# Refining a nanobody against ribosomal protein eL14

The target is a large ribosomal subunit protein eL14 domain-containing protein from a eukaryote.

Target sequence: MPFRRYVELGRVAMVNYGPDYGKLVVIVDFIDQNRALVDAPGMVRCQYNFKRLGLTDQVISVGKTPSKEELKAAWDSADVAGTFAASSWGKKLAKRKAKVESTDFSRYKDMVARVKRNRKVRAAMKA

Starting nanobody, numbered sequentially along the chain: EVQLVESGGGVVQPGGSLRLSCVASRIIFRLVLMAWYRQTPGNQRDWLATIDPKGKPYYADSVKGRFTVSRDNAKNTVYLQMNSLRPEDTALYYCRDNNNDYWGQGTLVTVSS

This is the structural model for those sequences.
């Protein structure tokens, strides 16, 4: 089978390890057989080993070593975040995050409801 | 050898229009991102616009709405239509093959009253 995703200029990837874990980046140059130069709006352009990157299906129209303005324009024109969110990978991550947050929110709602009941009980006892 | 040749520069009054052309040779033009930059003396080159192989353009904020980039893959040519020109648009204008980092020699645009 031919590979559907490969490392190329403009390829959107997600960082799999380290302090930038979960961030989307774009490949803007090649360092060697194992490392790429990556960038995104609001980050400092840096190198990553390909093993630390998960390739997405999206390739945006940016060439070698764009300026930050040029990169931002290509990124915004291609709607990188929105395109990833609409992908099966992005939807799967969103479902997982929503489930975790819903559980935390449910605990919060239970706490708020308990506090309201306790205030009502205390007020009735004073009366 | 690869050559990118810009043309269409000249002197124009504020509010005027110019159309720049860049003809490429010895590249696979239909496969590359083409872009326009400009440079004033003592400054770095500023990115203006990029157009992808399918003809989708995107622009720097400073020129959005006034400049239009287009391409004709049959003629190996990229164009920059510049409208509502201002004195601050005076610069040397370059085309670039952004995939392979090839630059043209530039064409001078002067906007003066």
């Amino acid at each position: 089978m031919p590979f559907r995703r490969y490392v190329e200029l403009g390829r959107v990837a997600m960082v799999n390890y380290g302090p930038d874990y979960g961030k989307l980046v774009v490949i803007v140059d090649f360092i060697d057989q194992n490392r790429a130069l990556v960038d995104a709006p609001g980050m400092v352009r840096c190198q990553y080993n390909f093993k630390r990157l998960g390739l997405t299906d999206q390739v945006i129209s940016v060439g070698k070593t764009p300026s930050k303005e040029e990169l931002k324009a290509a990124w915004d024109s291609a709607d990188v975040a929105g395109t990833f969110a609409a992908s099966s990978w992005g939807k799967k991550l969103a479902k997982r995050k929503a489930k975790v947050e819903s559980t935390d929110f449910s605990r919060y709602k239970d706490m708020v409801a308990r506090v309201k009941r306790n205030r009502k009980v205390r007020a009735a006892m004073k009366a | 050898e690869v050559q990118l040749v810009e043309s269409g520069g000249g002197v124009v009054q504020p509010g005027g229009s110019l159309r720049l052309s860049c003809v490429a040779s010895r590249i696979i033009f239909r496969l590359v991102l083409m872009a326009w930059y400009r440079q004033t003396p003592g400054n770095q080159r500023d990115w203006l616009a990029t157009i992808d192989p399918k003809g989708k353009p995107y622009y720097a904020d400073s020129v959005k709405g006034r400049f239009t980039v287009s391409r004709d893959n049959a003629k190996n040519t990229v164009y920059l239509q510049m409208n509502s020109l201002r004195p601050e648009d005076t610069a040397l204008y370059y085309c670039r093959d952004n995939n392979n980092d090839y630059w043209g020699q530039g064409t001078l645009v002067t906007v003066s009253s």

Every structure and binding effect described here comes from computation, not experiment.

## Round 1: L33V

What happens when the binder's L33, in CDR1, shrinks to valine?

Result: Predicted affinity is about the same, so the starting design remains the incumbent. Leucine rests against target S61 and V62, while valine reaches only S61. Elsewhere, binder D52 and N98 lose hydrogen bonds to target S61 and K64, while binder Y37 and N98 gain packing against target E70 and G63. These and other shifts may roughly cancel.

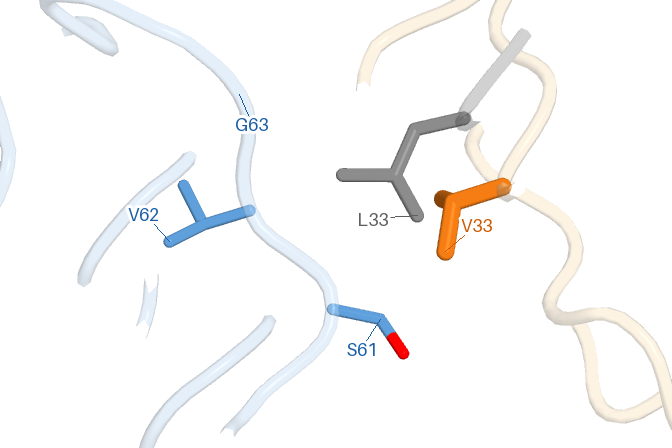
L33V near target S61, V62 and G63, with the old side chain gray, the new one orange and target residues blue. In every panel, a dashed line is a polar contact in that particular model; a bond that most other predictions lack is treated as absent in the text.

## Round 2: L33I

How does isoleucine, leucine's isomer, fare at the same position?

Result: Again predicted affinity hardly moves, and the incumbent stays. Isoleucine keeps both contacts, with target S61 and V62, and binder Y37 and D52 add some packing. Position 33 appears indifferent to how its hydrocarbon branches.

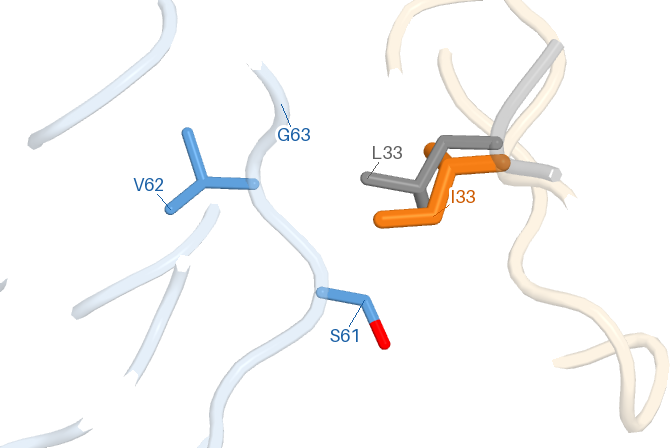
L33I beside target S61, V62 and G63.

## Round 3: L33A + K56Q

What follows from alanine at binder position 33, together with glutamine for the CDR2 lysine?

Result: Predicted affinity is higher, and both replacements enter the incumbent. A33 touches target S61 but gives up V62. Q56 keeps lysine's hydrogen bond to the backbone of target S77 and adds another to that serine, as an amide that both donates and accepts can do. The surrounding contacts shift much as with L33V, and binder D101 now meets target K64. The extra hydrogen bond is a plausible benefit, but neither replacement is tested alone.

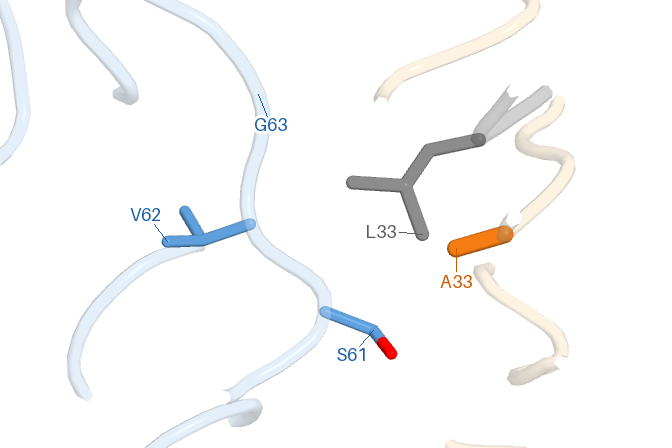
L33A beside target S61, V62 and G63.

## Round 4: T50H + D52Q

What do two larger polar side chains do in the binder's CDR2?

Result: The pair gives much lower predicted affinity and is dropped. In the incumbent, T50 only grazes target S61 and E70, and D52 grazes S61. The variant has no reliably placed complex. Crowding is possible, but the effects of the two replacements cannot be separated.

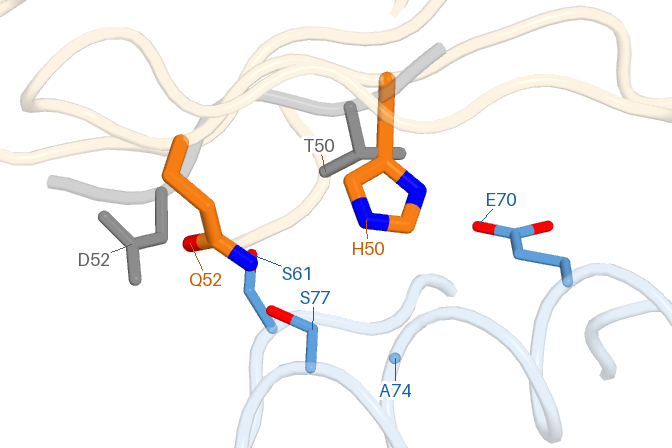
T50H + D52Q with target S61, E70, A74 and S77.

## Round 5: D101Q

How does the design respond when the binder's CDR3 aspartate becomes glutamine?

Result: Predicted affinity is far lower, so D101 stays. The aspartate lies against target K64, a positively charged loop residue, whereas the glutamine variant finds no dependable binding position. Glutamine is both neutral and longer, and this round cannot tell which difference matters.

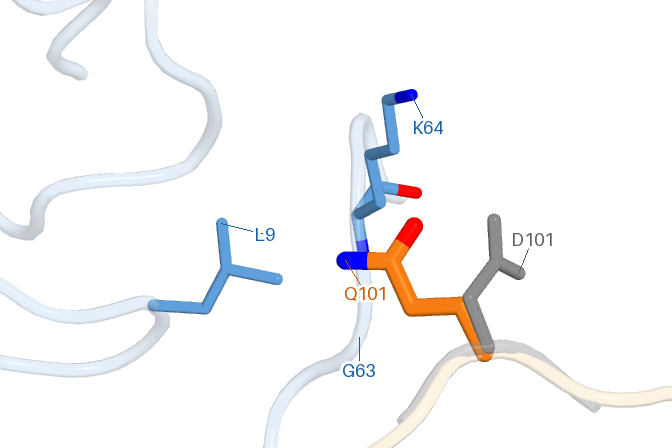
D101Q, laid onto the earlier design's pose, with target L9, G63 and K64.

## Round 6: Y58F

What is the effect of removing the hydroxyl from the binder's Y58, in CDR2?

Result: Predicted affinity is higher, and F58 is carried forward. Tyrosine hydrogen-bonds to the backbone of target S61 and lies against A73, A74 and S77 on a target helix. Phenylalanine gives up that bond but packs against all four residues. This alanine-rich patch probably suits a plain nonpolar ring, and a buried hydroxyl does not always repay the cost of leaving water.

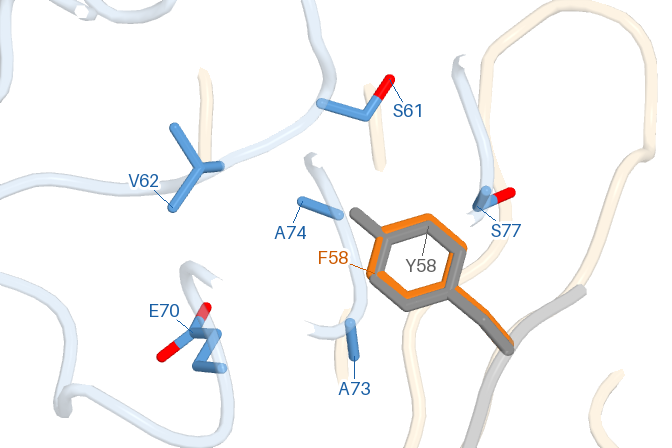
Y58F among target S61, V62, E70, A73, A74 and S77.

## Round 7: D52S

What does a small, neutral serine do at binder position 52?

Result: The incumbent stands, as predicted affinity is much lower. D52 makes only glancing contact with target S61, yet with serine the modelled complex becomes uncertain. So little contact does not explain the loss; the aspartate may help shape CDR2.

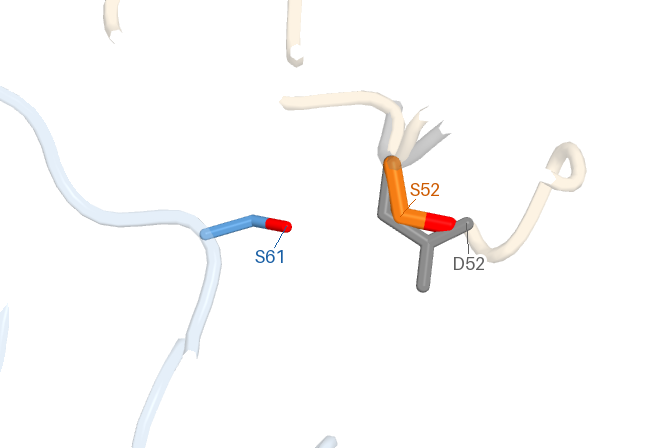
D52S, laid onto the earlier design's pose, near target S61.

## Round 8: F58G

What if binder position 58 has no side chain?

Result: Glycine gives far lower predicted affinity and is discarded. The ring that spans target S61, A73, A74 and S77 is gone, and no convincing arrangement of the partners emerges. The ring is likely an anchor, though glycine may also loosen the backbone.

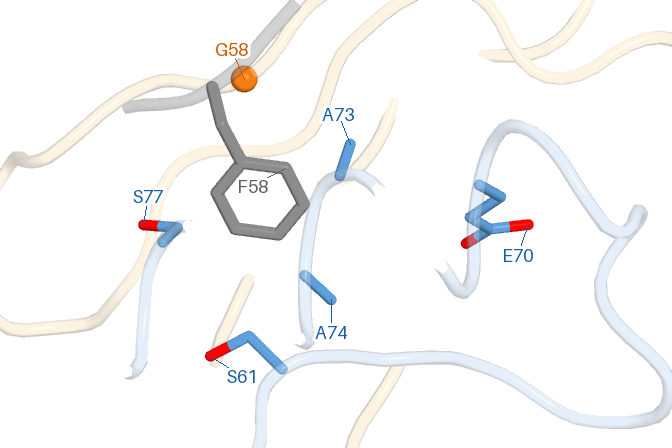
F58G with target S61, E70, A73, A74 and S77.

## Round 9: D101N

How does asparagine, aspartate's neutral counterpart, behave at binder position 101?

Result: Predicted affinity is essentially unchanged, and the incumbent keeps D101. In this incumbent, the aspartate both touches target K64 and forms a salt bridge with it. Asparagine retains only the packing. The charge therefore seems dispensable, which points to length as glutamine's problem in round 5.

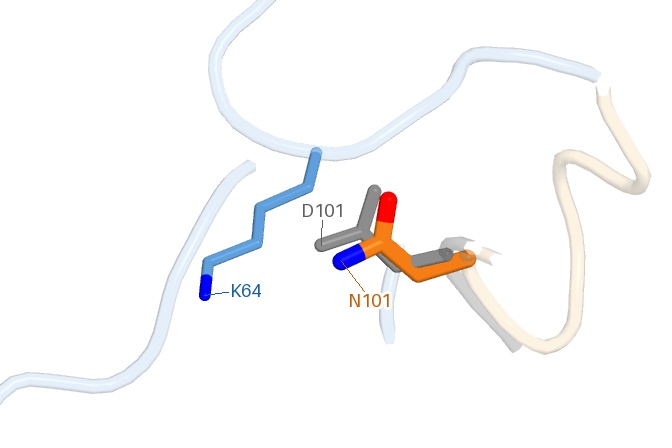
D101N next to target K64.

## Round 10: R96Y + N98D

What comes of placing an aromatic ring and an acid in the binder's CDR3?

Result: Predicted affinity ends up much lower, and neither replacement is kept. In the incumbent, R96 hydrogen-bonds to the backbone of target K64, while N98 sits against target V62 and G63. The variant cannot be placed on the target with confidence. Both positions face the same loop, so either replacement could be responsible.

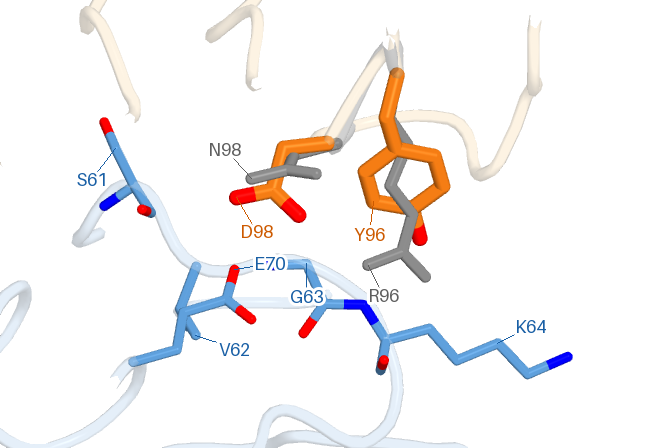
R96Y + N98D, laid onto the earlier design's pose, with target S61, V62, G63, K64 and E70.

## Round 11: N98D

What does the binder's N98D do on its own?

Result: Alone, it also gives far lower predicted affinity, so N98 stays. Again no trustworthy complex forms. Target V62 and G63 offer no charge to balance a carboxylate, and nearby target E70 may repel it. This replacement could account for round 10, leaving the effect of R96Y unknown.

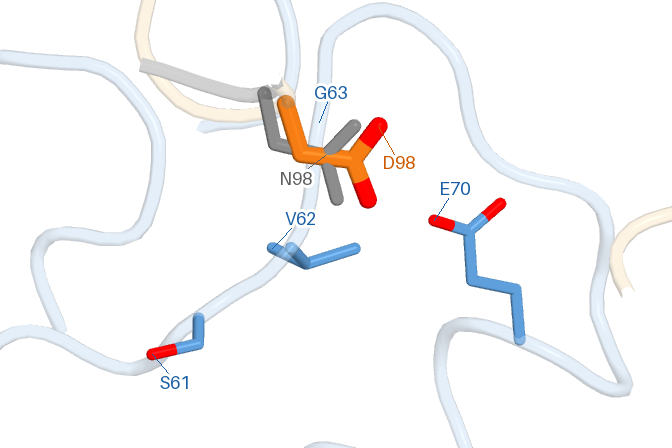
N98D, laid onto the earlier design's pose, with target S61, V62, G63 and E70.

## Round 12: D52Y

How does a large aromatic side chain fare at binder position 52?

Result: With tyrosine, predicted affinity is much lower, and D52 is retained. Aspartate's light touch on target S61 gives way to an unresolved binding mode. Since both a smaller and a larger residue do badly, bulk alone is a poor explanation. Aspartate's charge or local hydrogen bonding may matter.

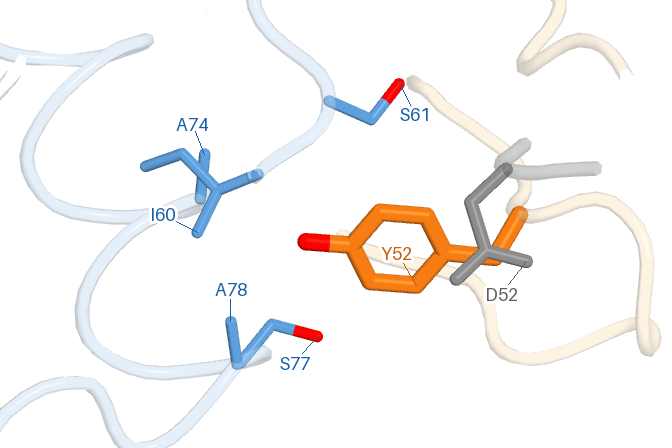
D52Y with target I60, S61, A74, S77 and A78.

## Round 13: R96K

What happens when the binder's R96 becomes lysine, also positively charged?

Result: Predicted affinity is far lower, leaving the incumbent in place. Arginine donates a hydrogen bond to the backbone of target K64, while the lysine variant has no well-defined placement. Charge alone seems insufficient; arginine's reach and flat, multi-donor tip probably count.

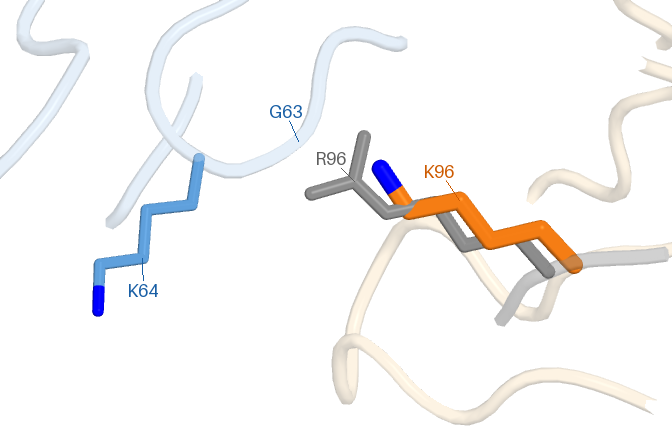
R96K near target G63 and K64.

## Round 14: Y59H

What changes when histidine replaces the binder's Y59, in CDR2?

Result: Predicted affinity holds level, and the replacement is not adopted. Tyrosine merely brushes target A73, and histidine makes no consistent target contact. Unlike its neighbour F58, this residue seems peripheral to the interface.

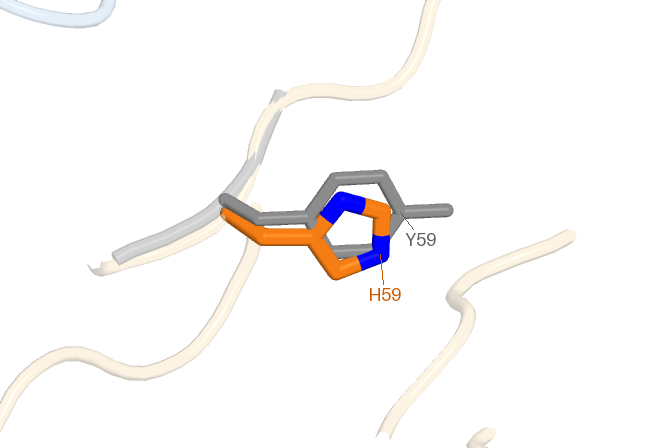
Y59H, with no target residue close enough to be drawn.

## Round 15: D101E

What does glutamate, one carbon longer than aspartate, do at binder position 101?

Result: Predicted affinity is much lower, so D101 remains. The incumbent's packing and salt bridge with target K64 give way to an uncertain complex. Aspartate and asparagine perform alike, while glutamate and glutamine both do badly, suggesting that length matters more here than charge.

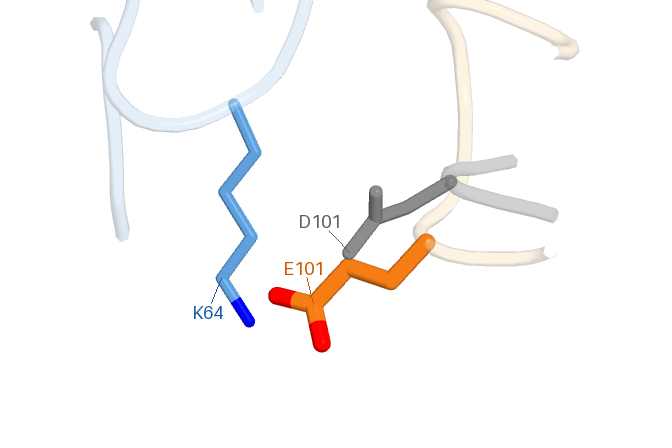
D101E, laid onto the earlier design's pose, near target K64.

## Round 16: P57L + F58Y

How does the binder's CDR2 respond to leucine at 57 and tyrosine at 58?

Result: Together they give far lower predicted affinity and are set aside. Like proline, L57 only skims target S77. Y58 keeps target A74 and S77 but loses S61 and A73. Binder A33 also leaves S61, although binder N98 gains a hydrogen bond to target E70. Round 6 already favors phenylalanine, and losing proline's rigidity may add to the cost, but P57L is not tested alone.

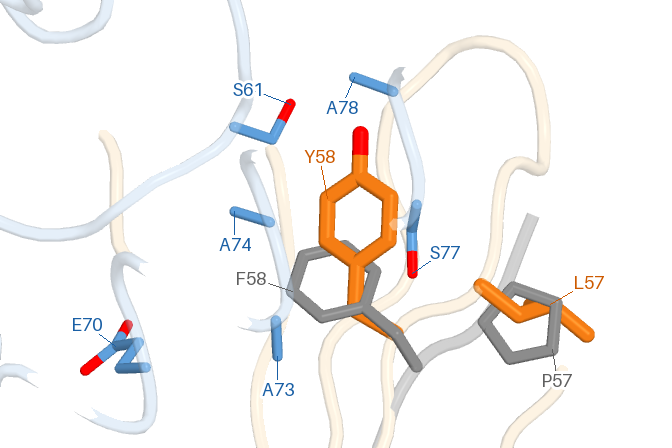
P57L + F58Y with target S61, E70, A73, A74, S77 and A78.

## Round 17: N98G

What is the effect of glycine at binder position 98?

Result: Predicted affinity is lower, though the loss is smaller than with aspartate, and the incumbent is unchanged. Asparagine nestles against target V62 and G63, which glycine scarcely reaches. Filling this space appears to help.

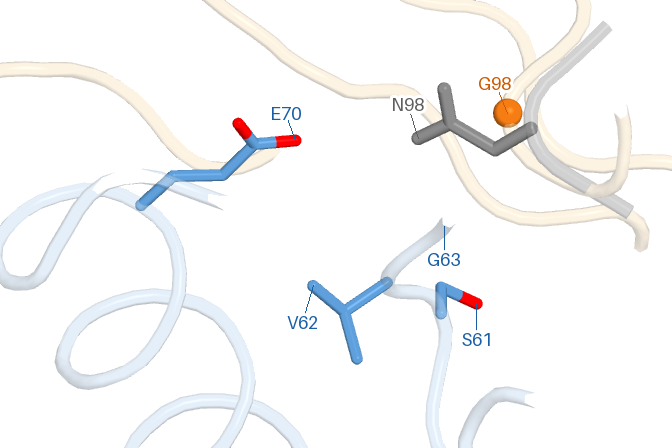
N98G with target S61, V62, G63 and E70.

## Round 18: N98L

What is the effect of leucine at binder position 98?

Result: Predicted affinity is higher, and L98 joins the incumbent. Leucine covers the same target residues as asparagine, V62 and G63, so the gain probably reflects a better chemical match. A nonpolar side chain suits a valine and a glycine, consistent with leucine leading asparagine and charged aspartate trailing even glycine.

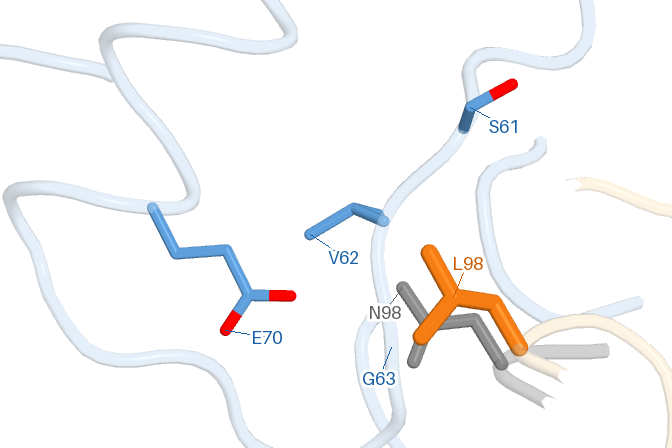
N98L with target S61, V62, G63 and E70.

## The final design and what the target wants

The best design carries L33A + K56Q + Y58F + N98L. Its predicted affinity is much higher than the starting design's, and its interface is modelled with confidence.

Final sequence: EVQLVESGGGVVQPGGSLRLSCVASRIIFRLVAMAWYRQTPGNQRDWLATIDPKGQPFYADSVKGRFTVSRDNAKNTVYLQMNSLRPEDTALYYCRDLNNDYWGQGTLVTVSS

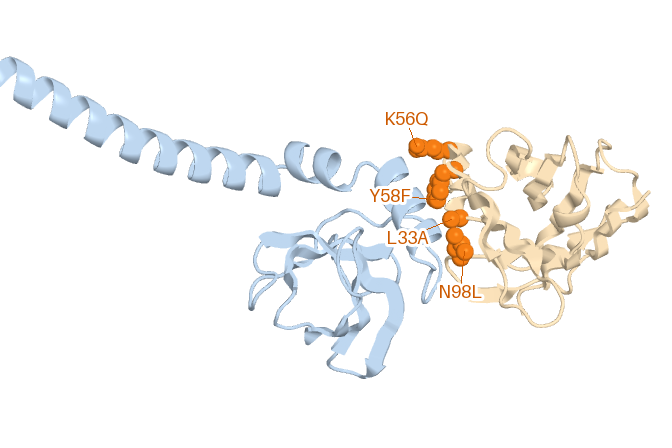
The final complex, with the target pale blue, the binder pale orange and side chains that differ from the start as orange spheres.

The predictions favor nonpolar cover at two places: phenylalanine at binder position 58, across target S61, A73, A74 and S77, and leucine at 98, against target V62 and G63. They also favor Q56, hydrogen-bonded to target S77, with A33 beside target S61, though only as a pair.

The binder's framework completes the modelled interface. W47 lies against target E69, E70 and A73, and Y37 hydrogen-bonds to E70. Binder D61 makes a backbone hydrogen bond to target E69 despite their like charges. None of these three positions is varied, so their preferences are unknown.

Near target K64, the predictions favor arginine at binder position 96 and a short aspartate or asparagine at 101. They also favor keeping binder D52, however slight its contact. They argue against glycine at 58 or 98, an acid at 98, lysine at 96, a longer side chain at 101, and the pairs T50H + D52Q and P57L + F58Y.